Designing a nanobody against a bacterial Hpt domain

The target is an Hpt domain-containing protein from a Flavobacteriales bacterium: MDNAFQQGPVMPVTDLSYLNDLSGGDPAFVVEMIDLFNDKIPEYLQQLENHMLKQDWQEVKALAHTIKPNIDYMGIDNLKEVVRRIEKLAGEETETEEIPALLSKMKEVCSEAIQELRVEADKLR

The starting nanobody, numbered sequentially like the target, is: QVQLVESGGGLVQAGGSLRLSCAASGYDGDSENDGWYRQAPGKERELVAGIIISWGYTYYADSVKGRFTISRDNAKNTVYLQMNSLKPEDTAVYYCAAGGEDGPFPRYWGQGTQVTVSS

Predicted starting complex, target first:
Amino acid sequence: MDNAFQQGPVMPVTDLSYLNDLSGGDPAFVVEMIDLFNDKIPEYLQQLENHMLKQDWQEVKALAHTIKPNIDYMGIDNLKEVVRRIEKLAGEETETEEIPALLSKMKEVCSEAIQELRVEADKLR
Amino acid sequence: QVQLVESGGGLVQAGGSLRLSCAASGYDGDSENDGWYRQAPGKERELVAGIIISWGYTYYADSVKGRFTISRDNAKNTVYLQMNSLKPEDTAVYYCAAGGEDGPFPRYWGQGTQVTVSS
Repeated sequence: MDNAFQQGPVMPVTDLSYLNDLSGGDPAFVVEMIDLFNDKIPEYLQQLENHMLKQDWQEVKALAHTIKPNIDYMGIDNLKEVVRRIEKLAGEETETEEIPALLSKMKEVCSEAIQELRVEADKLR
Repeated sequence: QVQLVESGGGLVQAGGSLRLSCAASGYDGDSENDGWYRQAPGKERELVAGIIISWGYTYYADSVKGRFTISRDNAKNTVYLQMNSLKPEDTAVYYCAAGGEDGPFPRYWGQGTQVTVSS
């Protein structure tokens, strides 16, 4: 079990400082943005996966482009390069065999983000 | 290189309407978040309205919800703020802002346009 100690305290994957700075600390605005994120991201990821499986790379590029501001607004810094990499590879239609692993990473981190953000939104309601 | 130019400000009576425009030029990448901010004398600059272009999402400060509408004409690279039912507390310099490729924070700002609402 000593690898569990390597985890230490849970590290948040989100950072709401962008939204707080943008809104001047308005909790209603932050909650609204969180609710939109939690509603839209699963849909976008499903659409991205569907297009990836069909090898519709220009649509994969478009969805990665759409997802970027979501990642940025919620301060999910460890996905910034991932989503931009998907967009680049899909747009160029090069090295597209990397995209499944990048999408798997996005799904994992976004699942954690949604759980964190739900807790934060409940605190602010 | 990016330039944002506001227009449409002026003096208007309470209850009136104005439409602000912000024309953008010189982008070297896509803007995903355009917005309007305002600053009244002696106050900090505050968000008024924003639009996330790729998914058509608009958001508003509570003080303007139901009265102001942000929109964008992609062909003209122009963002608008329709301001209805104006109140004296809406008096401020209004700035348009655009985010860069790398983040949601405004990277580029216009010079501002004055809106004055008289009672």

Every structure and change in binding described here is a prediction, not a measurement.

The starting nanobody is the first template, the design on which edits are made and against which they are judged. What follows from changing its CDR3 residue Pro104 to Lys?

Prediction: Modelled binding stays about the same. Neither version settles into a reliable pose, so there are no contacts to compare, and the edit is dropped.

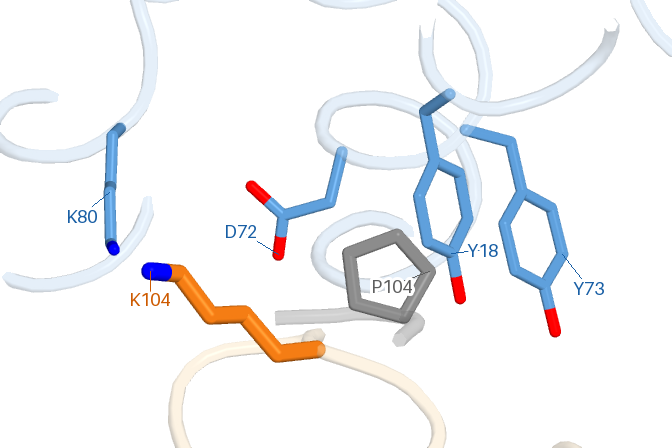
Binder Pro104 to Lys, with the old side chain gray, the new one orange, and target Tyr18, Asp72, Tyr73 and Lys80 blue. Each close-up shows one of several predicted models, with close polar atoms joined by dashes; some don't hold up in repeat predictions, and the text doesn't count them.

What happens with Tyr57 to Val, in the binder's CDR2?

Prediction: The modelled interface improves greatly. A credible pose emerges, with Val57 against target Phe29, Glu32 and Met33. A compact hydrophobic side chain probably fits this helical surface where a bulky ring cannot. This design becomes the template.

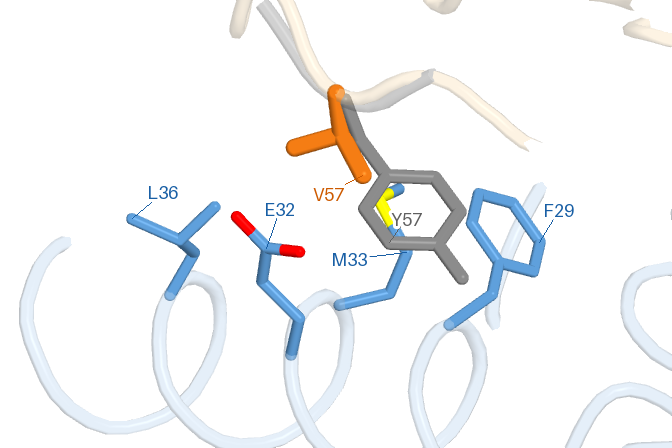
Tyr57 to Val by target Phe29, Glu32, Met33 and Leu36, with the old binder overlaid on the new pose.

How does the binder respond to Glu32 to Ala in its CDR1?

Prediction: There is little computed change. Residue 32 loses contact with target Pro69 but keeps its hydrogen bond to Tyr73, which comes from the backbone and needs no particular side chain. The template stands.

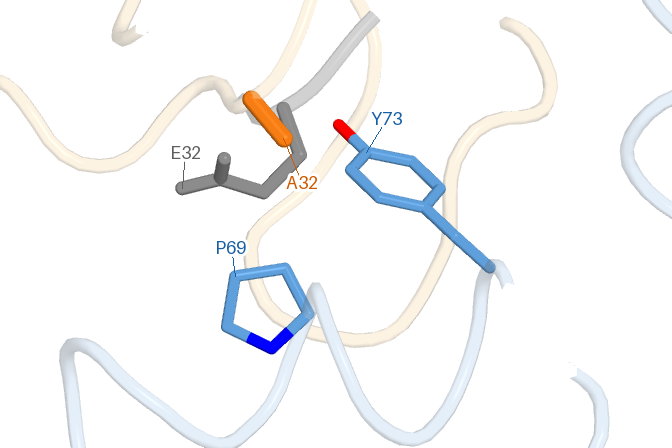
Binder Glu32 to Ala, beside target Pro69 and Tyr73.

What comes of pairing Tyr59 to Phe in CDR2 with Pro104 to Glu in CDR3?

Prediction: This design is predicted to bind far worse. Tyr59 lies against target Leu22, Ser23 and Phe29, whereas Phe keeps only Phe29. Pro104 touches target Leu22 and Tyr73, whereas Glu merely grazes Tyr18, and binder Phe105 loses Tyr18. Losing the hydroxyl or putting a charge by hydrophobic residues could each be responsible. Neither edit is kept.

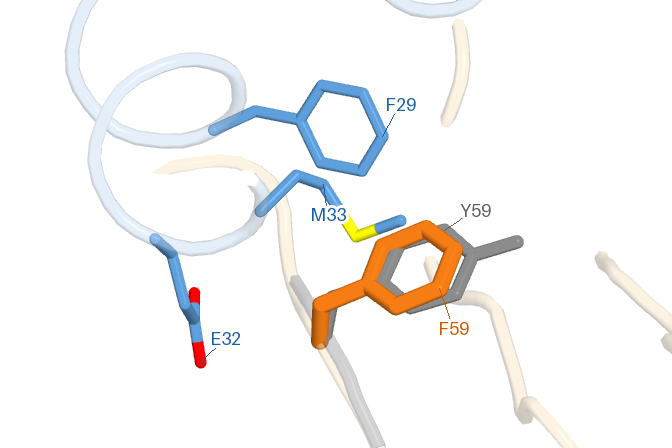
Tyr59 to Phe with target Phe29, Glu32 and Met33, the old binder superimposed on the new pose.

And Tyr59 to Leu, combined with Glu101 to Asp in CDR3?

Prediction: The modelled interface deteriorates sharply. Leu59 retains target Leu22 and Phe29 but not Ser23. Asp101 preserves the salt bridge to target Lys68, remains near the like-charged Glu87 and adds a backbone hydrogen bond to Arg84. The pose shifts, however, and binder Ile52 and Val57 both leave Phe29. Disturbing that hydrophobic cluster may be the cost, though neither edit can be singled out. Both are discarded.

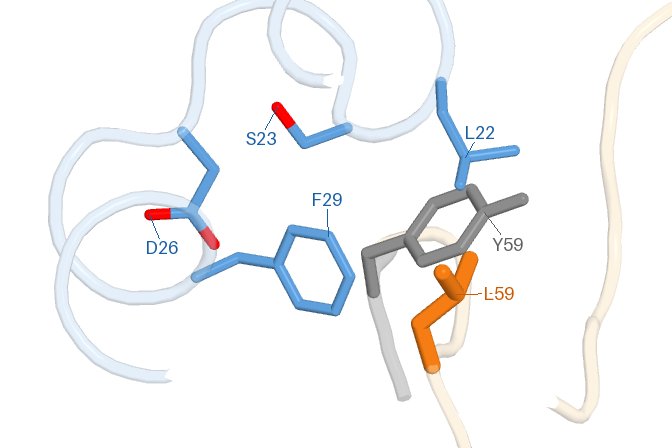
Tyr59 to Leu among target Leu22, Ser23, Asp26 and Phe29.

What is the effect of Trp55 to Tyr in CDR2?

Prediction: The design is about as likely to bind as the template, by the model. Tyr covers the same target residues, Met33, Leu36, Lys40 and Asn70, and adds a hydrogen bond to Asn70, while binder Leu47 loses target Ser23. Either ring seems adequate in this template, and Trp stays.

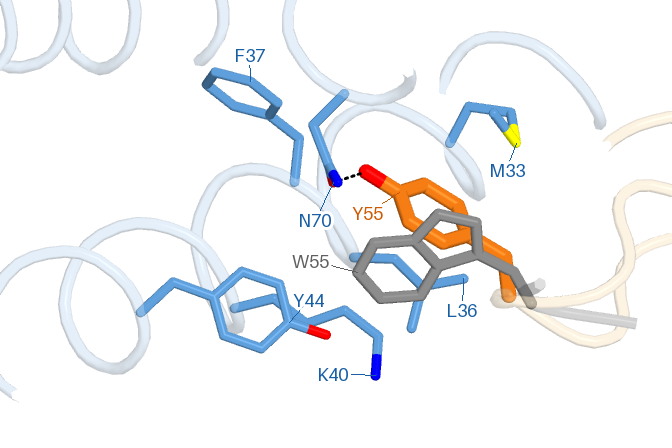
Trp55 to Tyr amid target Met33, Leu36, Phe37, Lys40, Tyr44 and Asn70.

How does Glu101 to Ser, in CDR3, fare on its own?

Prediction: Predicted binding hardly moves. Ser makes no lasting target contact, giving up the salt bridge to Lys68 but also escaping the negative charge of Glu87. The attraction and repulsion may roughly cancel. The edit is not adopted.

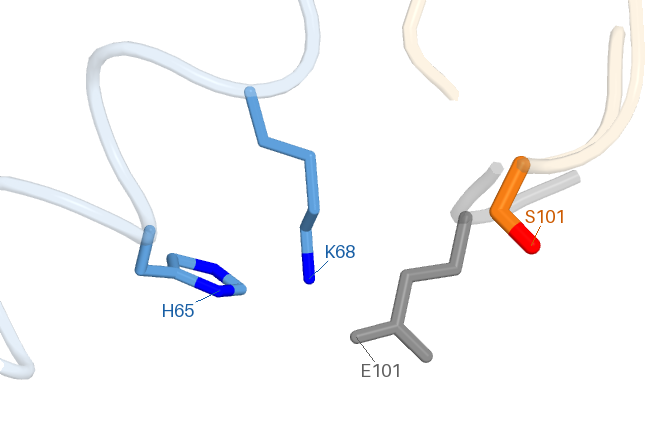
Glu101 to Ser near target His65 and Lys68.

What does Asn33 to Leu do in the binder's CDR1?

Prediction: It is computed to be strongly unfavorable. Asn33 only brushes target Leu22 and Tyr73. Leu presses against Leu22, but binder Val57 loses target Phe29 and Glu32, and binder Leu47 loses Ser23. The bulkier side chain may prop the surfaces apart, so Asn remains.

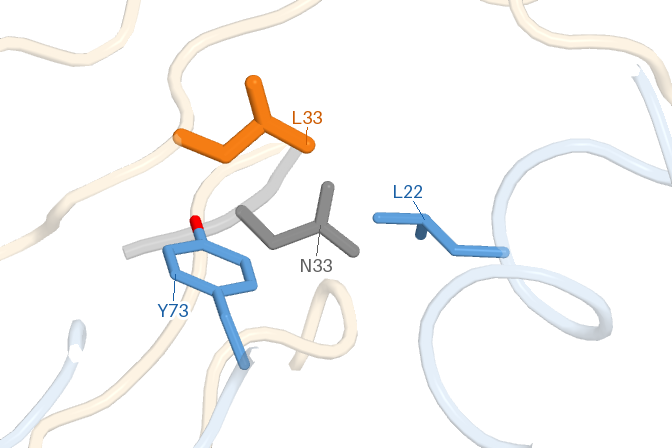
Asn33 to Leu next to target Leu22 and Tyr73.

What results from Asp30 to Asn in CDR1 together with Val57 to Arg in CDR2?

Prediction: The design is much less likely to bind, by the model. Residue 30 skims target His65 in either form. Arg57 trades target Phe29, Glu32 and Met33 for Leu36 alone, while binder Ile52 loses Phe29 and Tyr59 loses Ser23. A long, charged side chain plausibly misfits the site that suits Val, although Arg is not tested alone. The template is unchanged.

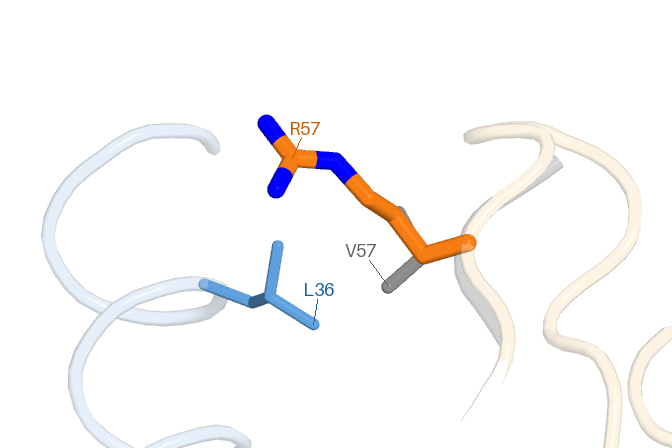
Val57 to Arg by target Leu36, with the old binder aligned to the new pose.

What if the binder's Glu32 to Ala, in CDR1, is joined by Ile52 to Val, in CDR2?

Prediction: The pair is predicted to bind better. Ala32 keeps target Pro69 and the backbone hydrogen bond to Tyr73, and Val52 touches Phe29, Met33 and Tyr73 just as Ile does. Binder Pro104 loses target Leu22. These contacts do not explain the gain. Ala32 alone makes little difference, which points to Val52 or the combination. Both edits enter the template.

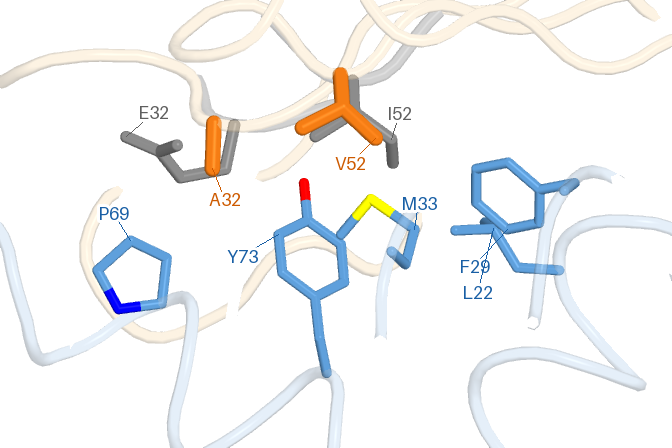
Binder Ile52 to Val and Glu32 to Ala, with target Leu22, Phe29, Met33, Pro69 and Tyr73.

How does Asp30 to Ala, in CDR1, compare with this template?

Prediction: The edit is computed to be roughly neutral. Asp30 now forms a hydrogen bond to target His65, while Ala has no stable contact, so that bond seems to contribute little. Asp is retained.

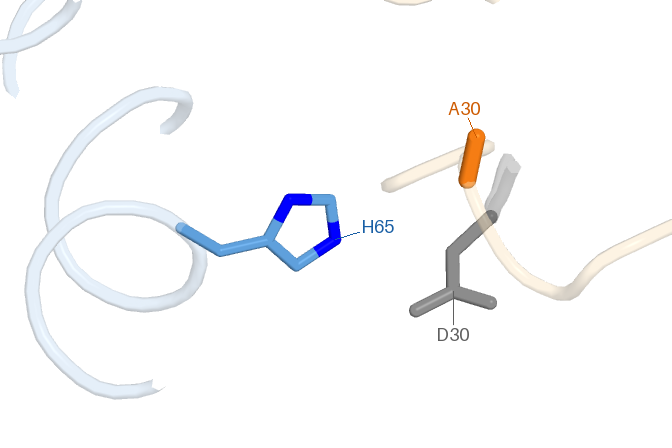
Asp30 to Ala beside target His65.

What about Pro104 to Ile in CDR3?

Prediction: The modelled interface improves. Pro rests against target Asp72 and Tyr73, and Ile keeps both while reaching Pro69. Binder Phe105 gains target Leu22, and binder Asp102 forms a salt bridge with Arg84, though it also nears the like-charged Asp72. The branched hydrophobic side chain probably covers this surface more fully and helps seat the loop. Ile104 is carried forward.

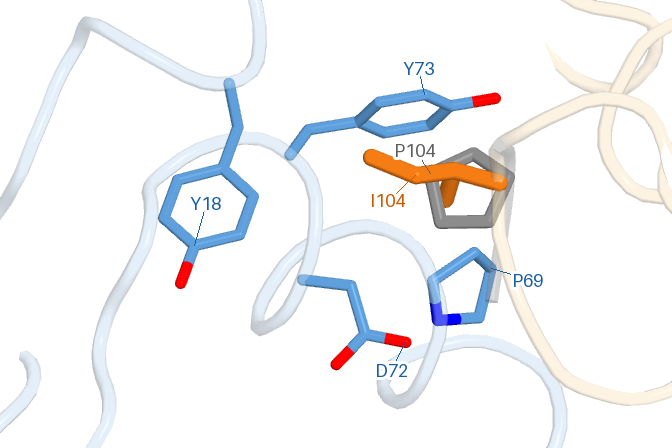
Pro104 to Ile with target Tyr18, Pro69, Asp72 and Tyr73.

What happens with Asn33 to Glu in CDR1?

Prediction: The design is predicted to bind much worse. In this template, Asn33 forms a hydrogen bond to target Tyr73. Glu bonds to both Tyr18 and Tyr73 and lies against Leu22 and Tyr73, but binder Leu47 loses target Ser23 and Glu101 loses His65. As with Leu, a larger residue may crowd the site, and partly burying a charge could add to the cost. The edit is rejected.

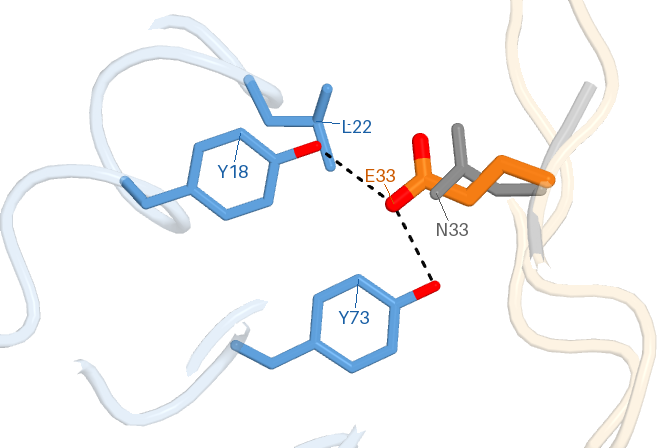
Asn33 to Glu among target Tyr18, Leu22 and Tyr73.

What follows from Ser54 to Ile in CDR2?

Prediction: Modelled binding is essentially level. Ser has no regular target partner and Ile only grazes Asn70, so the added hydrophobic bulk seems to find little to cover. Neighboring Trp55 loses its contact with target Phe37 and its hydrogen bond to Tyr44 without evident penalty. Ser stays.

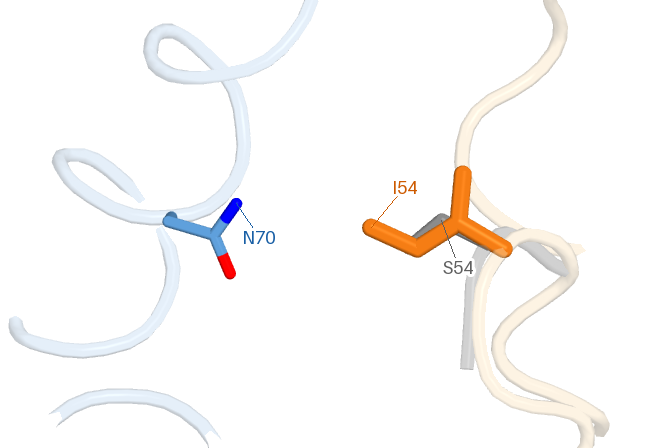
Ser54 to Ile near target Asn70.

How do Trp55 to Tyr in CDR2 and Glu101 to Phe in CDR3 fare together?

Prediction: The combination is computed to be highly unfavorable. Trp55 now spans target Met33, Leu36, Phe37, Lys40 and Asn70 and forms a hydrogen bond to Tyr44. Tyr loses Phe37 and Tyr44, bonding to Asn70 instead. Phe101 touches target His65, as Glu does, and adds a backbone hydrogen bond to Lys68. This design cannot separate the two edits, and neither is kept.

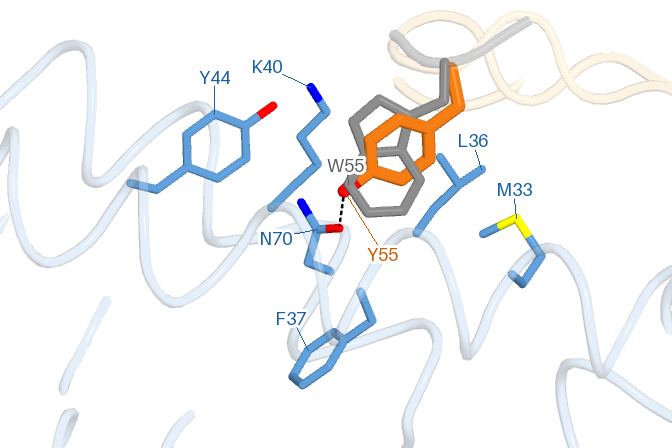
Trp55 to Tyr with target Met33, Leu36, Phe37, Lys40, Tyr44 and Asn70.

What if Glu101 to Phe is paired instead with Gly99 to Val, also in CDR3?

Prediction: The design is less likely to bind, by the model. Residue 99 has no persistent target contact either way, and Phe101 adds target Pro69 to His65. Binder Ala32, however, loses its backbone hydrogen bond to target Tyr73, Asp30 comes off His65, and Leu47 moves from Ser23 to Leu22. Either edit might reshape the loop enough to displace CDR1. The template holds.

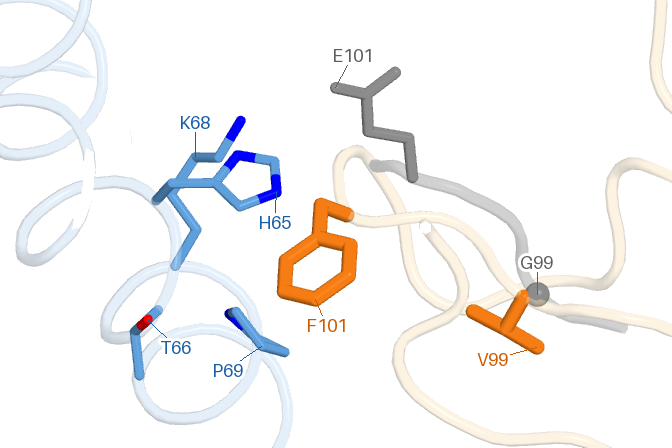
Glu101 to Phe and Gly99 to Val, with target His65, Thr66, Lys68 and Pro69.

What does Trp55 to Tyr do by itself in the current template?

Prediction: The modelled interface deteriorates greatly. Tyr keeps target Met33 and Leu36 and bonds to Asn70, but loses Phe37, Lys40 and Tyr44, and binder Phe105 leaves target Leu22. The same edit is neutral in the earlier template, where Trp has a smaller footprint, so the larger ring may matter more once its surroundings change. Phe37 and Tyr44 are unlikely to be the whole explanation, since the Ile54 design loses them harmlessly. Trp is retained.

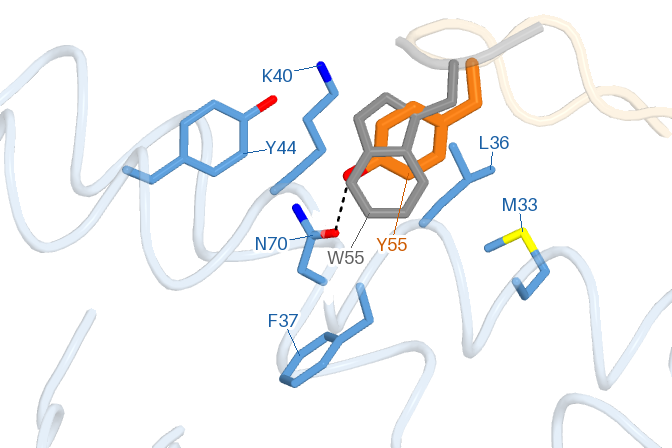
Trp55 to Tyr beside target Met33, Leu36, Phe37, Lys40, Tyr44 and Asn70.

What comes of combining Asn33 to Glu in CDR1 with Trp55 to Tyr in CDR2?

Prediction: Predicted binding is far worse, as it is for each edit alone on this template. Glu33 again adds a hydrogen bond to target Tyr18, and Tyr55 one to Asn70, but the ring loses Met33, Phe37 and Tyr44. Binder Val52 loses target Phe29, and Ala32 its bond to Tyr73. The new hydrogen bonds apparently cannot offset the poorer fit, and both edits are dropped.

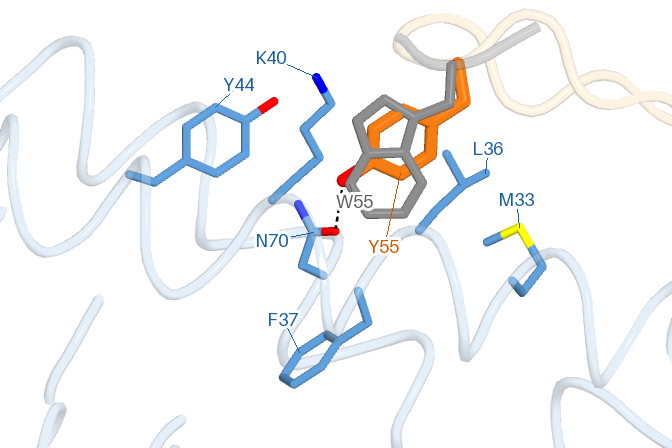
Trp55 to Tyr, shown with target Met33, Leu36, Phe37, Lys40, Tyr44 and Asn70.

The best design overall carries Glu32 to Ala, Ile52 to Val, Tyr57 to Val and Pro104 to Ile. It has a confidently modelled interface and is predicted to bind far better than the start. Its sequence is: QVQLVESGGGLVQAGGSLRLSCAASGYDGDSANDGWYRQAPGKERELVAGIVISWGVTYYADSVKGRFTISRDNAKNTVYLQMNSLKPEDTAVYYCAAGGEDGIFPRYWGQGTQVTVSS

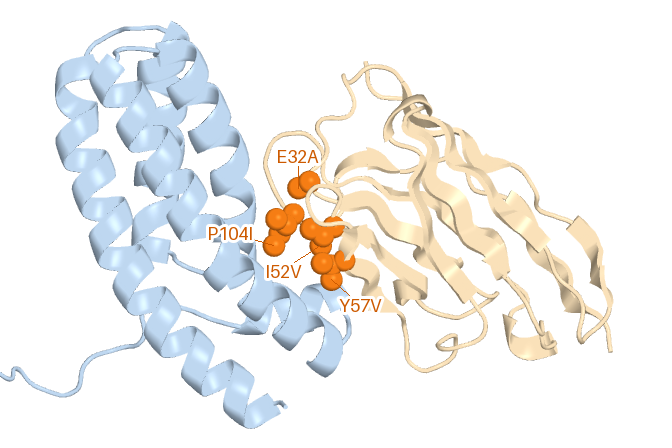
The final complex, with the target pale blue, the binder pale orange and side chains that differ from the start as orange spheres.

Against this target, the predictions favor a close hydrophobic fit across the helices. On the binder, that means compact Val at 57 against target Phe29 and Met33, Val at 52 (alongside Ala32) reaching those residues and Tyr73, and the broad ring of Trp55 over Met33, Leu36, Phe37 and Lys40. Binder Tyr59 covers target Leu22, Ser23 and Phe29, and is best left in place, though it is only replaced together with other edits. In CDR3, Ile104 suits target Pro69, Asp72 and Tyr73, while Phe105 lies over Tyr18, Asp21 and Leu22.

The favored polar contacts center on target Tyr73, which forms hydrogen bonds with the backbone of binder Ala32 and with the small, neutral Asn33. Salt bridges link framework Lys65 to target Asp26 and binder Asp102 to target Arg84, but their worth is untested. Binder positions 30, 54 and 101 each tolerate a replacement without gaining from it.

The predictions argue against larger residues at binder position 33, bulky ones at 57, and Tyr at 55 in the final setting. More tentatively, they disfavor Glu at 104 and Val99 paired with Phe101. Above all, they discourage adding a contact or hydrogen bond at the expense of the fit around it.